# Mutating a nanobody against an Adineta PABC domain

The surface this nanobody covers is almost entirely helical, a mixture of acidic, basic, polar and nonpolar residues with a few more contributed by loops. It belongs to a PABC domain-containing protein from Adineta, and the sequence shown may be just one domain of that protein.

Target sequence: MSSLASELASISSPEQQKEFLGNKLFPLVLERVKHPDITSKVTGELLELDNDELCRLIDSQDALSAKIDEVKAEIEACEPLSFPK

Starting nanobody: QVQLQESGGGLVQAGGSLRLSCAASGQTSSTEIMGWFRQAPGKEREFVALIELSDGSTYYADSVQGRFTISRDNAETTVYLQMNSLKPEDTAVYYCAAINLVLGRPPPGLLYWGQGTQVTVSS

Nothing here is measured: the structures are predictions, and each effect comes from comparing how a model rates the predicted interfaces. Residues are numbered sequentially along each chain, not by an antibody scheme. All mutations are in the binder, and each variant is built on and compared with the template, the best design so far.

## p.Thr31Leu + p.Ile33Leu + p.Gly109Phe

What happens when two CDR1 positions become leucine and a CDR3 glycine becomes phenylalanine? The starting nanobody has no reliable placement on the target, so the old residues have no contacts to report.

Predicted binding is far stronger, and this variant becomes the template. Phe109 rests against target Gly22, Phe26, Ser40 and Thr43, with a backbone hydrogen bond to that serine. Leu33 also meets target Phe26, while Leu31 finds no lasting partner. Burying nonpolar surface around the target's ring is a plausible cause, though no single mutation can take the credit.

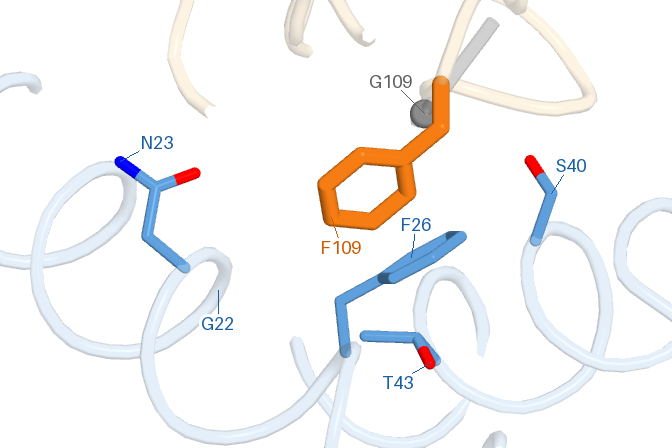
p.Gly109Phe with target Gly22, Asn23, Phe26, Ser40 and Thr43; in the close-ups, old side chains are gray, new ones orange and target residues blue. Here and below, any dashes link polar atoms that lie close in one sampled model; the discussion ignores those that don't recur across predictions.

## p.Pro107Ile + p.Phe109Tyr + p.Leu110Thr

How does CDR3 respond to three substitutions close together? Pro107 lies against target Ser40 and Lys41, Phe109 occupies the site just described, and Leu110 has no consistent contact.

The variant ranks about level with the template, which stays. Ile107 touches only target Lys41, and Thr110 remains uninvolved. Tyr109 keeps most of the ring's packing and the backbone bond, adding hydrogen bonds to the backbone of target Gly22 and Asn23 and to the Asn23 side chain. Tyrosine appears to fit, but any benefit may be offset by the other mutations or by the cost of taking its hydroxyl out of water.

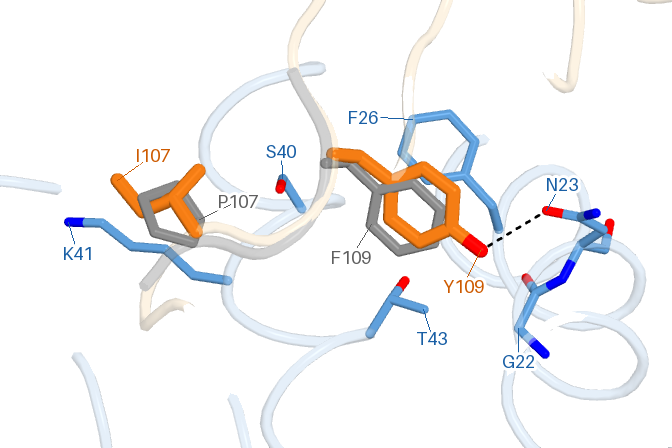
p.Phe109Tyr and p.Pro107Ile with target Gly22, Asn23, Phe26, Ser40, Lys41 and Thr43.

## p.Leu50Phe + p.Leu103Gly + p.Phe109Leu

What comes of resizing three nonpolar side chains? Leu50 in CDR2 touches target Phe26 and Pro27, Leu103 in CDR3 lies along target Glu15, Lys18 and Glu19, and Phe109 sits between target Gly22, Phe26, Ser40 and Thr43.

This combination scores far below the template, and the model can no longer place it with confidence. Crowding at 50, a missing side chain at 103 and the loss of the flat ring at 109 could each contribute.

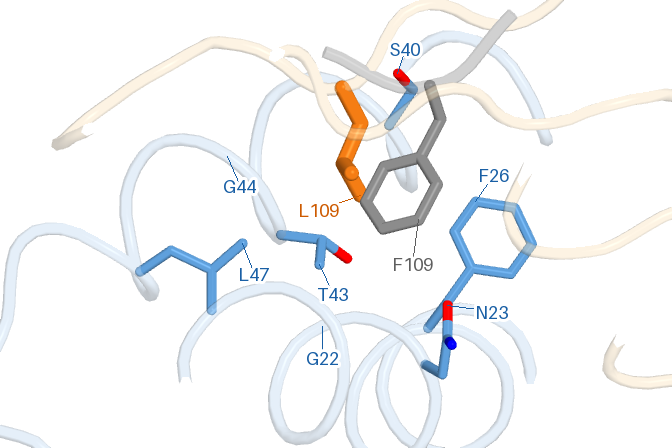
p.Phe109Leu with target Gly22, Asn23, Phe26, Ser40, Thr43, Gly44 and Leu47.

## p.Arg105Ala

What is the effect of trimming Arg105, a CDR3 residue with no steady partner on the target?

The change is computed to be about neutral and is not kept. Ala105 makes no regular contact either, so this position seems to contribute little to the interface.

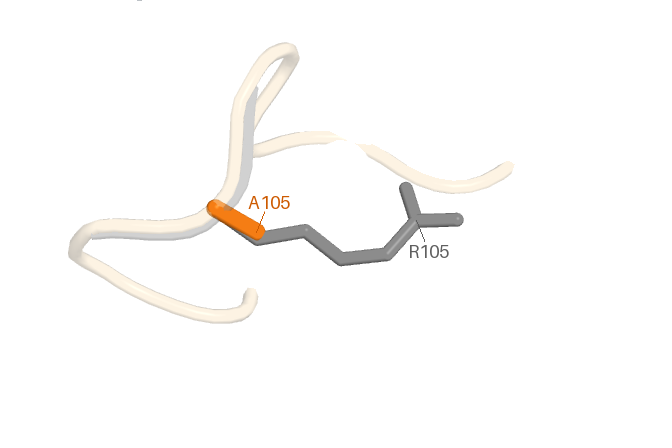
p.Arg105Ala, with no target residue near enough to be drawn.

## p.Ile99Glu

How does glutamate fare in place of Ile99, which packs against target Phe26 from the base of CDR3?

By the model, the variant is much less likely to bind, and no dependable pose remains. A carboxylate is costly to bury, and it probably finds nothing to compensate it beside the target's aromatic ring.

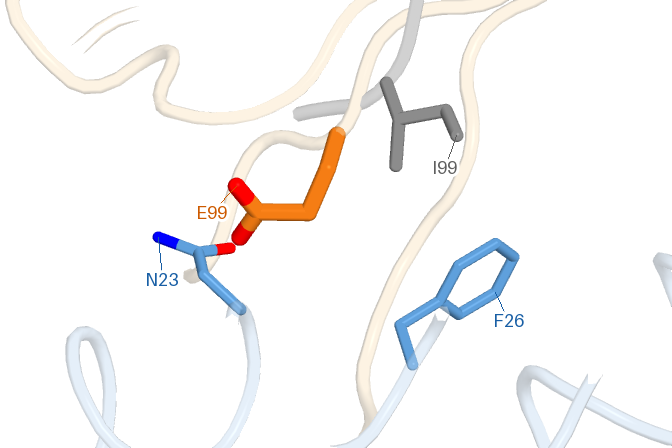
p.Ile99Glu with target Asn23 and Phe26.

## p.Phe109Lys

What does lysine do at position 109, where phenylalanine contacts target Gly22, Phe26, Ser40 and Thr43?

Predicted binding is far weaker, and the placement becomes uncertain. This single mutation shows that the position matters in the model. None of those four target residues offers an opposite charge, and a flexible lysine presumably cannot fill the space as a ring does.

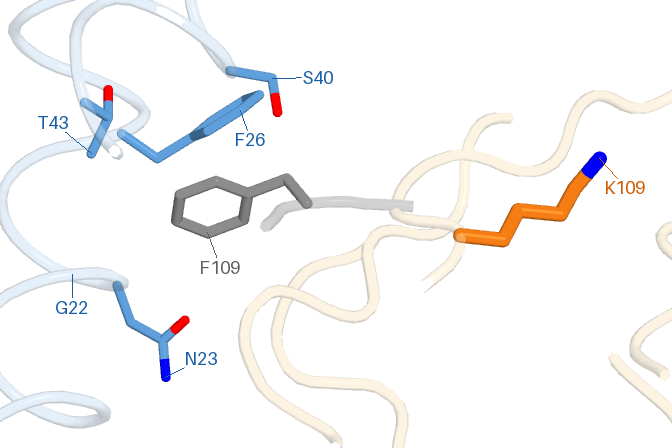
p.Phe109Lys laid onto the template's pose, with target Gly22, Asn23, Phe26, Ser40 and Thr43.

## p.Ile99Leu

What follows when Ile99, in contact with target Phe26, is exchanged for its isomer?

The two designs rank about the same, so isoleucine stays. Leu99 reaches the same target ring. Set beside the glutamate result, this suggests that nonpolar character counts for more here than where the side chain branches.

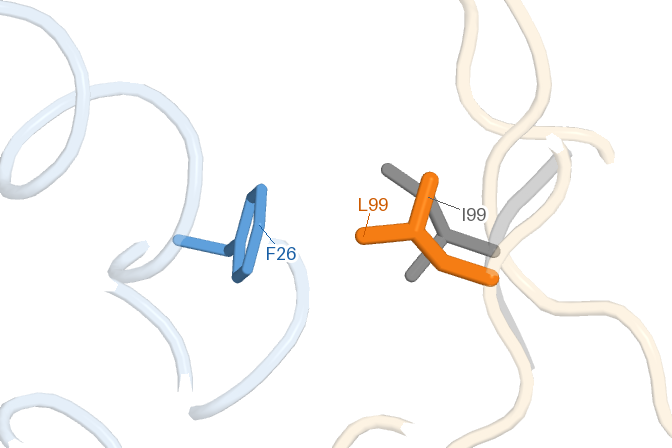
p.Ile99Leu with target Phe26.

## p.Leu101Gln

How does a polar amide compare with Leu101, which leans on target Glu19 from CDR3?

Predicted binding is essentially unchanged, and the template stands. Gln101 still packs against target Glu19 and forms hydrogen bonds with its backbone and with target Asn23. These bonds may only replace those the groups would otherwise make with water.

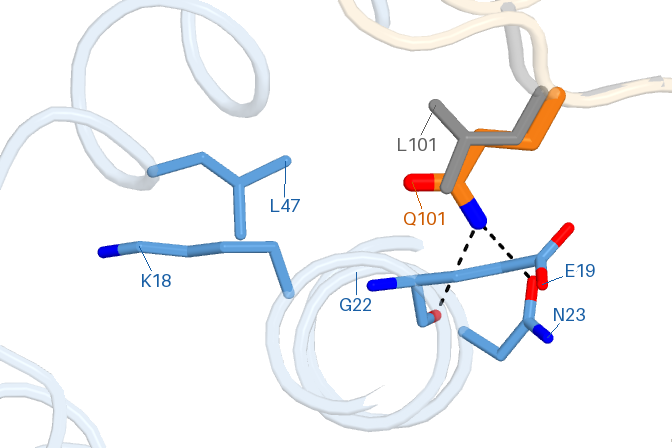
p.Leu101Gln with target Lys18, Glu19, Gly22, Asn23 and Leu47.

## p.Leu50Arg + p.Phe109Tyr + p.Leu111Arg

What results from two arginines together with tyrosine at 109? Leu50 contacts target Phe26 and Pro27, Phe109 holds its place by the same target ring, and Leu111 in CDR3 touches target Pro36.

The set is computed to be strongly unfavorable, leaving no trustworthy pose. Tyr109 is tolerated in an earlier combination, so suspicion falls on the arginines, each of which brings a charge to a nonpolar contact. Either or both could be responsible.

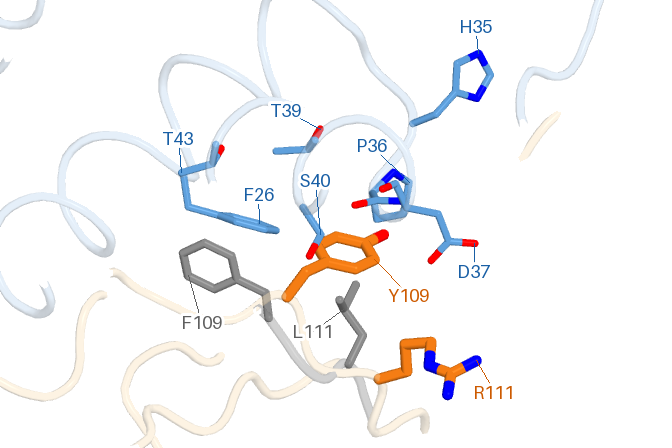
p.Phe109Tyr and p.Leu111Arg laid onto the template's pose, with target residues including Phe26, His35, Pro36, Asp37, Ser40 and Thr43.

## p.Leu103Phe

What does an aromatic ring do in place of Leu103, which lies across target Glu15, Lys18 and Glu19?

The variant ranks worse than the template. Phe103 touches the same three residues, so the contacts do not explain the drop. Leucine may simply fit better along the carbon stems of these charged side chains.

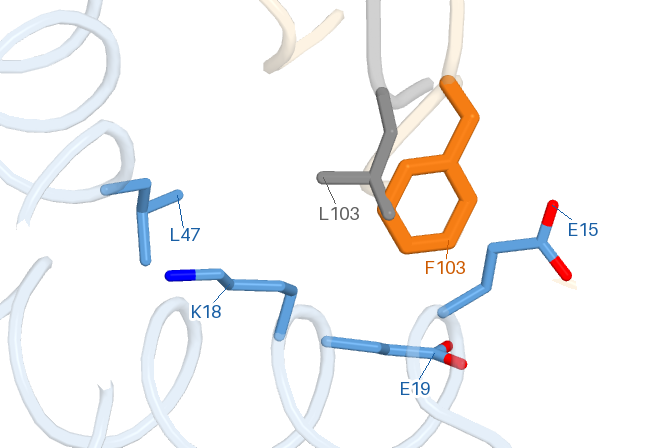
p.Leu103Phe with target Glu15, Lys18, Glu19 and Leu47.

## p.Leu33Thr

How does the smaller, more polar threonine compare with Leu33, the CDR1 residue against target Phe26?

With threonine, predicted binding is weaker. Thr33 only grazes target Asn23, and the binder's Leu50 also loses its contact with target Phe26. Position 33 apparently needs enough nonpolar length to reach the ring, and it may help hold its neighbor there.

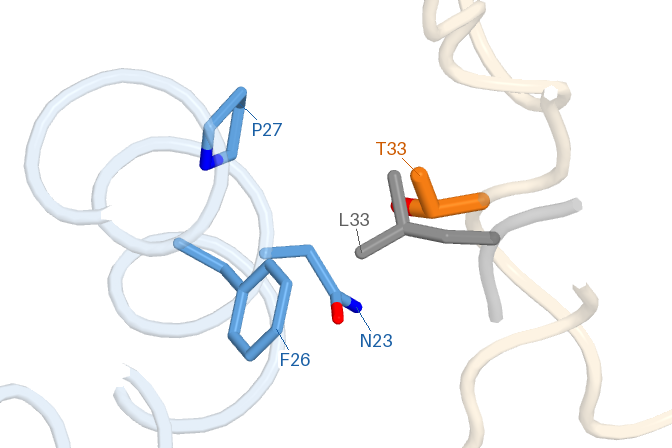
p.Leu33Thr with target Asn23, Phe26 and Pro27.

## p.Leu33Met + p.Tyr59Val + p.Pro108Ser

What happens with one mutation in each CDR? Leu33 meets target Phe26, Tyr59 rests on target Pro27, and Pro108 covers target Gly44.

The result scores about even with the template and is not adopted. Met33 and Val59 keep their partners, while Ser108 has no persistent contact. Elsewhere, binder Leu101, Pro106 and Pro107 gain packing against target Leu47, Glu48 and Gly44, respectively, while binder Leu50, Glu52 and Pro107 lose it against target Pro27, Lys24 and Ser40. The gains and losses may balance, and methionine fits the idea that position 33 needs nonpolar reach.

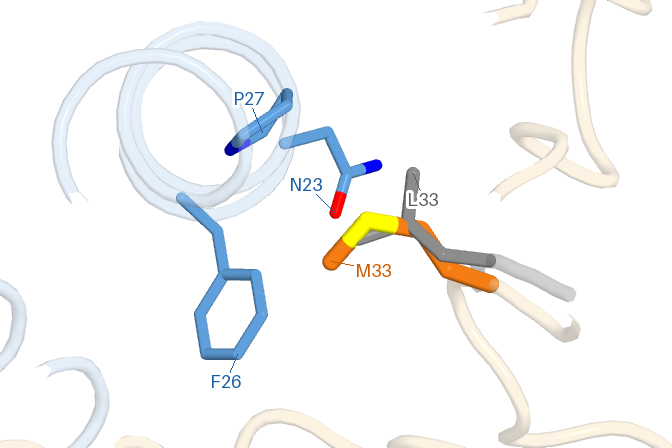
p.Leu33Met with target Asn23, Phe26 and Pro27.

## p.Glu32Asp

What is the effect of shortening Glu32 by one carbon? This CDR1 residue packs against and hydrogen-bonds to target Asn23, and it lies near target Glu19, another negative charge.

The variant scores above the template and replaces it. Asp32 keeps both interactions with target Asn23 but is no longer close to target Glu19, and binder Leu101 gains a contact with target Gly22. The shorter side chain probably eases repulsion while preserving the hydrogen bond.

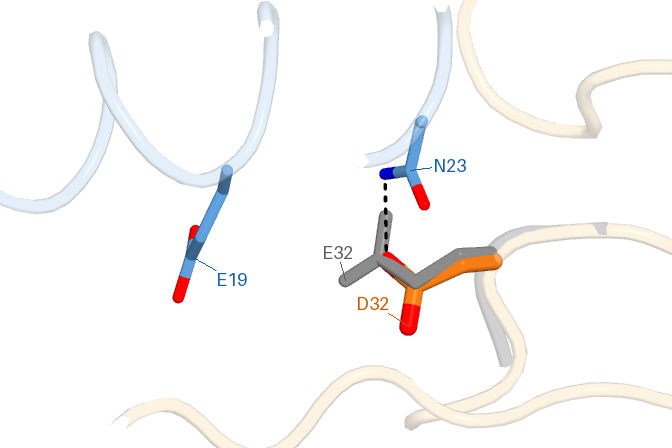
p.Glu32Asp with target Glu19 and Asn23.

## p.Leu103Ala

How does alanine fare in place of Leu103, with its contacts to target Glu15, Lys18 and Glu19?

The model rates this variant as less likely to bind. Ala103 merely brushes the two target glutamates, so lost packing is the likely cause. With phenylalanine also ranking worse, the site seems to prefer a medium-sized aliphatic side chain.

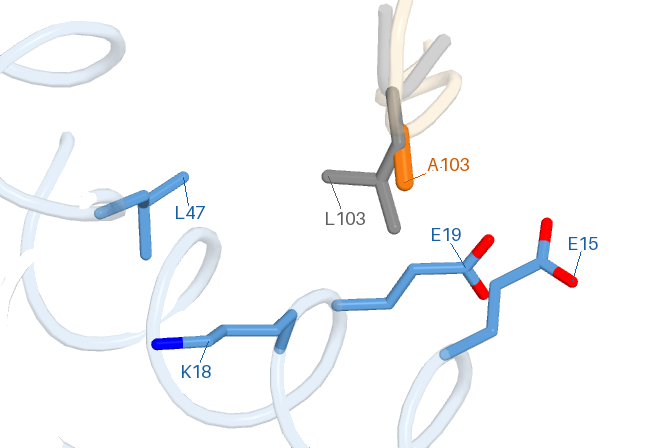
p.Leu103Ala with target Glu15, Lys18, Glu19 and Leu47.

## p.Leu101Met

What does methionine do at position 101, where leucine now touches target Glu19 and Gly22?

The ranking hardly moves, and leucine is retained. Met101 has the same partners, and a hydrogen bond appears elsewhere, between the binder's framework Glu44 and target His35. As with glutamine, position 101 looks tolerant of uncharged side chains of similar size.

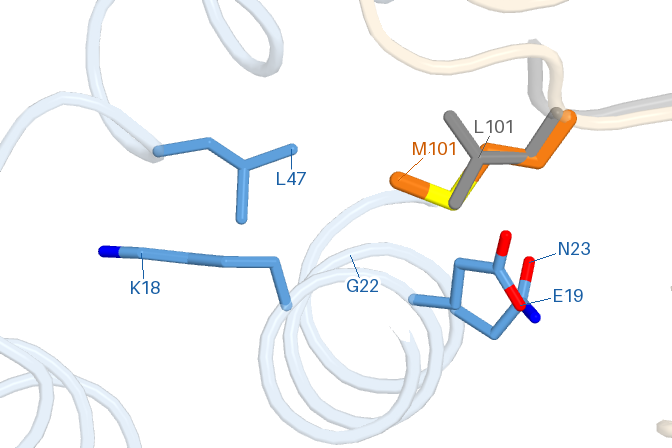
p.Leu101Met with target Lys18, Glu19, Gly22, Asn23 and Leu47.

## p.Asn100Arg

What comes of placing arginine at Asn100, a CDR3 residue with no stable contact to the target?

Predicted binding is stronger, and this variant becomes the template. Arg100 has no steady partner either. Binder Glu44 gains a hydrogen bond to target His35, but that bond also appears with p.Leu101Met without improvement, so the contacts leave the gain unexplained. An effect on loop shape or a longer-range attraction to the target's glutamates is possible.

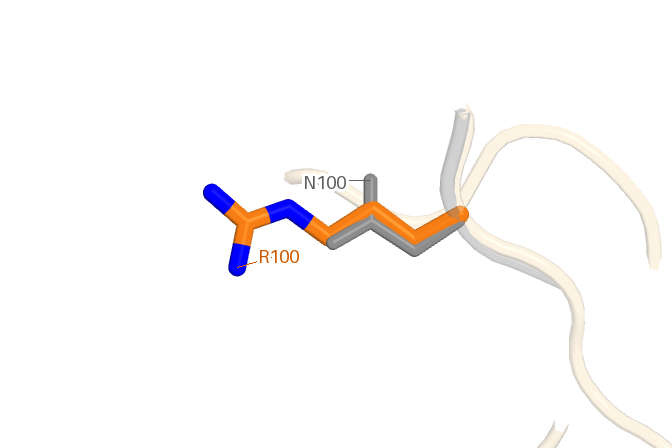
p.Asn100Arg, with no target residue close enough to be drawn.

## The resulting design

The best design overall carries p.Thr31Leu + p.Glu32Asp + p.Ile33Leu + p.Asn100Arg + p.Gly109Phe. It ranks far better than the start and has a confidently predicted interface, though whether it really binds is unknown.

Final nanobody: QVQLQESGGGLVQAGGSLRLSCAASGQTSSLDLMGWFRQAPGKEREFVALIELSDGSTYYADSVQGRFTISRDNAETTVYLQMNSLKPEDTAVYYCAAIRLVLGRPPPFLLYWGQGTQVTVSS

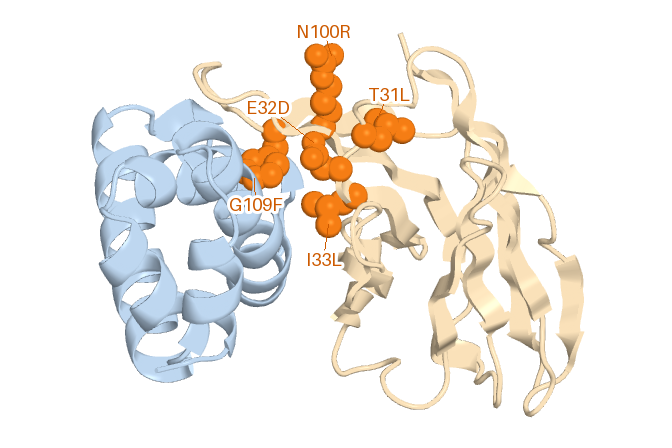
The whole final complex, with the target pale blue, the binder pale orange and side chains that differ from the start as orange spheres.

## What this target wants from a binder

The predictions favor a nonpolar cluster around target Phe26, formed by binder positions 33, 50, 99 and 109. They favor an aromatic ring at 109, leucine or possibly methionine at 33, and isoleucine or leucine at 99. Leucine stays at 50, although its replacements are tried only alongside other mutations.

Around that core, the model prefers leucine at 103 against target Glu15, Lys18 and Glu19, aspartate at 32 to bond with target Asn23, and, for unclear reasons, arginine at 100. Binder positions 101 and 105 tolerate the substitutions tried. The modelled interface also includes binder Phe37, Phe47, Leu111 and Trp113 over target Leu30 and Pro36, and salt bridges from binder Glu52 and Asp55 to target Lys24, none of them tested individually.

The predictions argue against putting charge into the cluster around target Phe26, using a short polar residue at 33, making 103 much smaller or aromatic, and extending an acidic side chain toward target Glu19. Extra hydrogen bonds alone do not reliably improve predicted binding.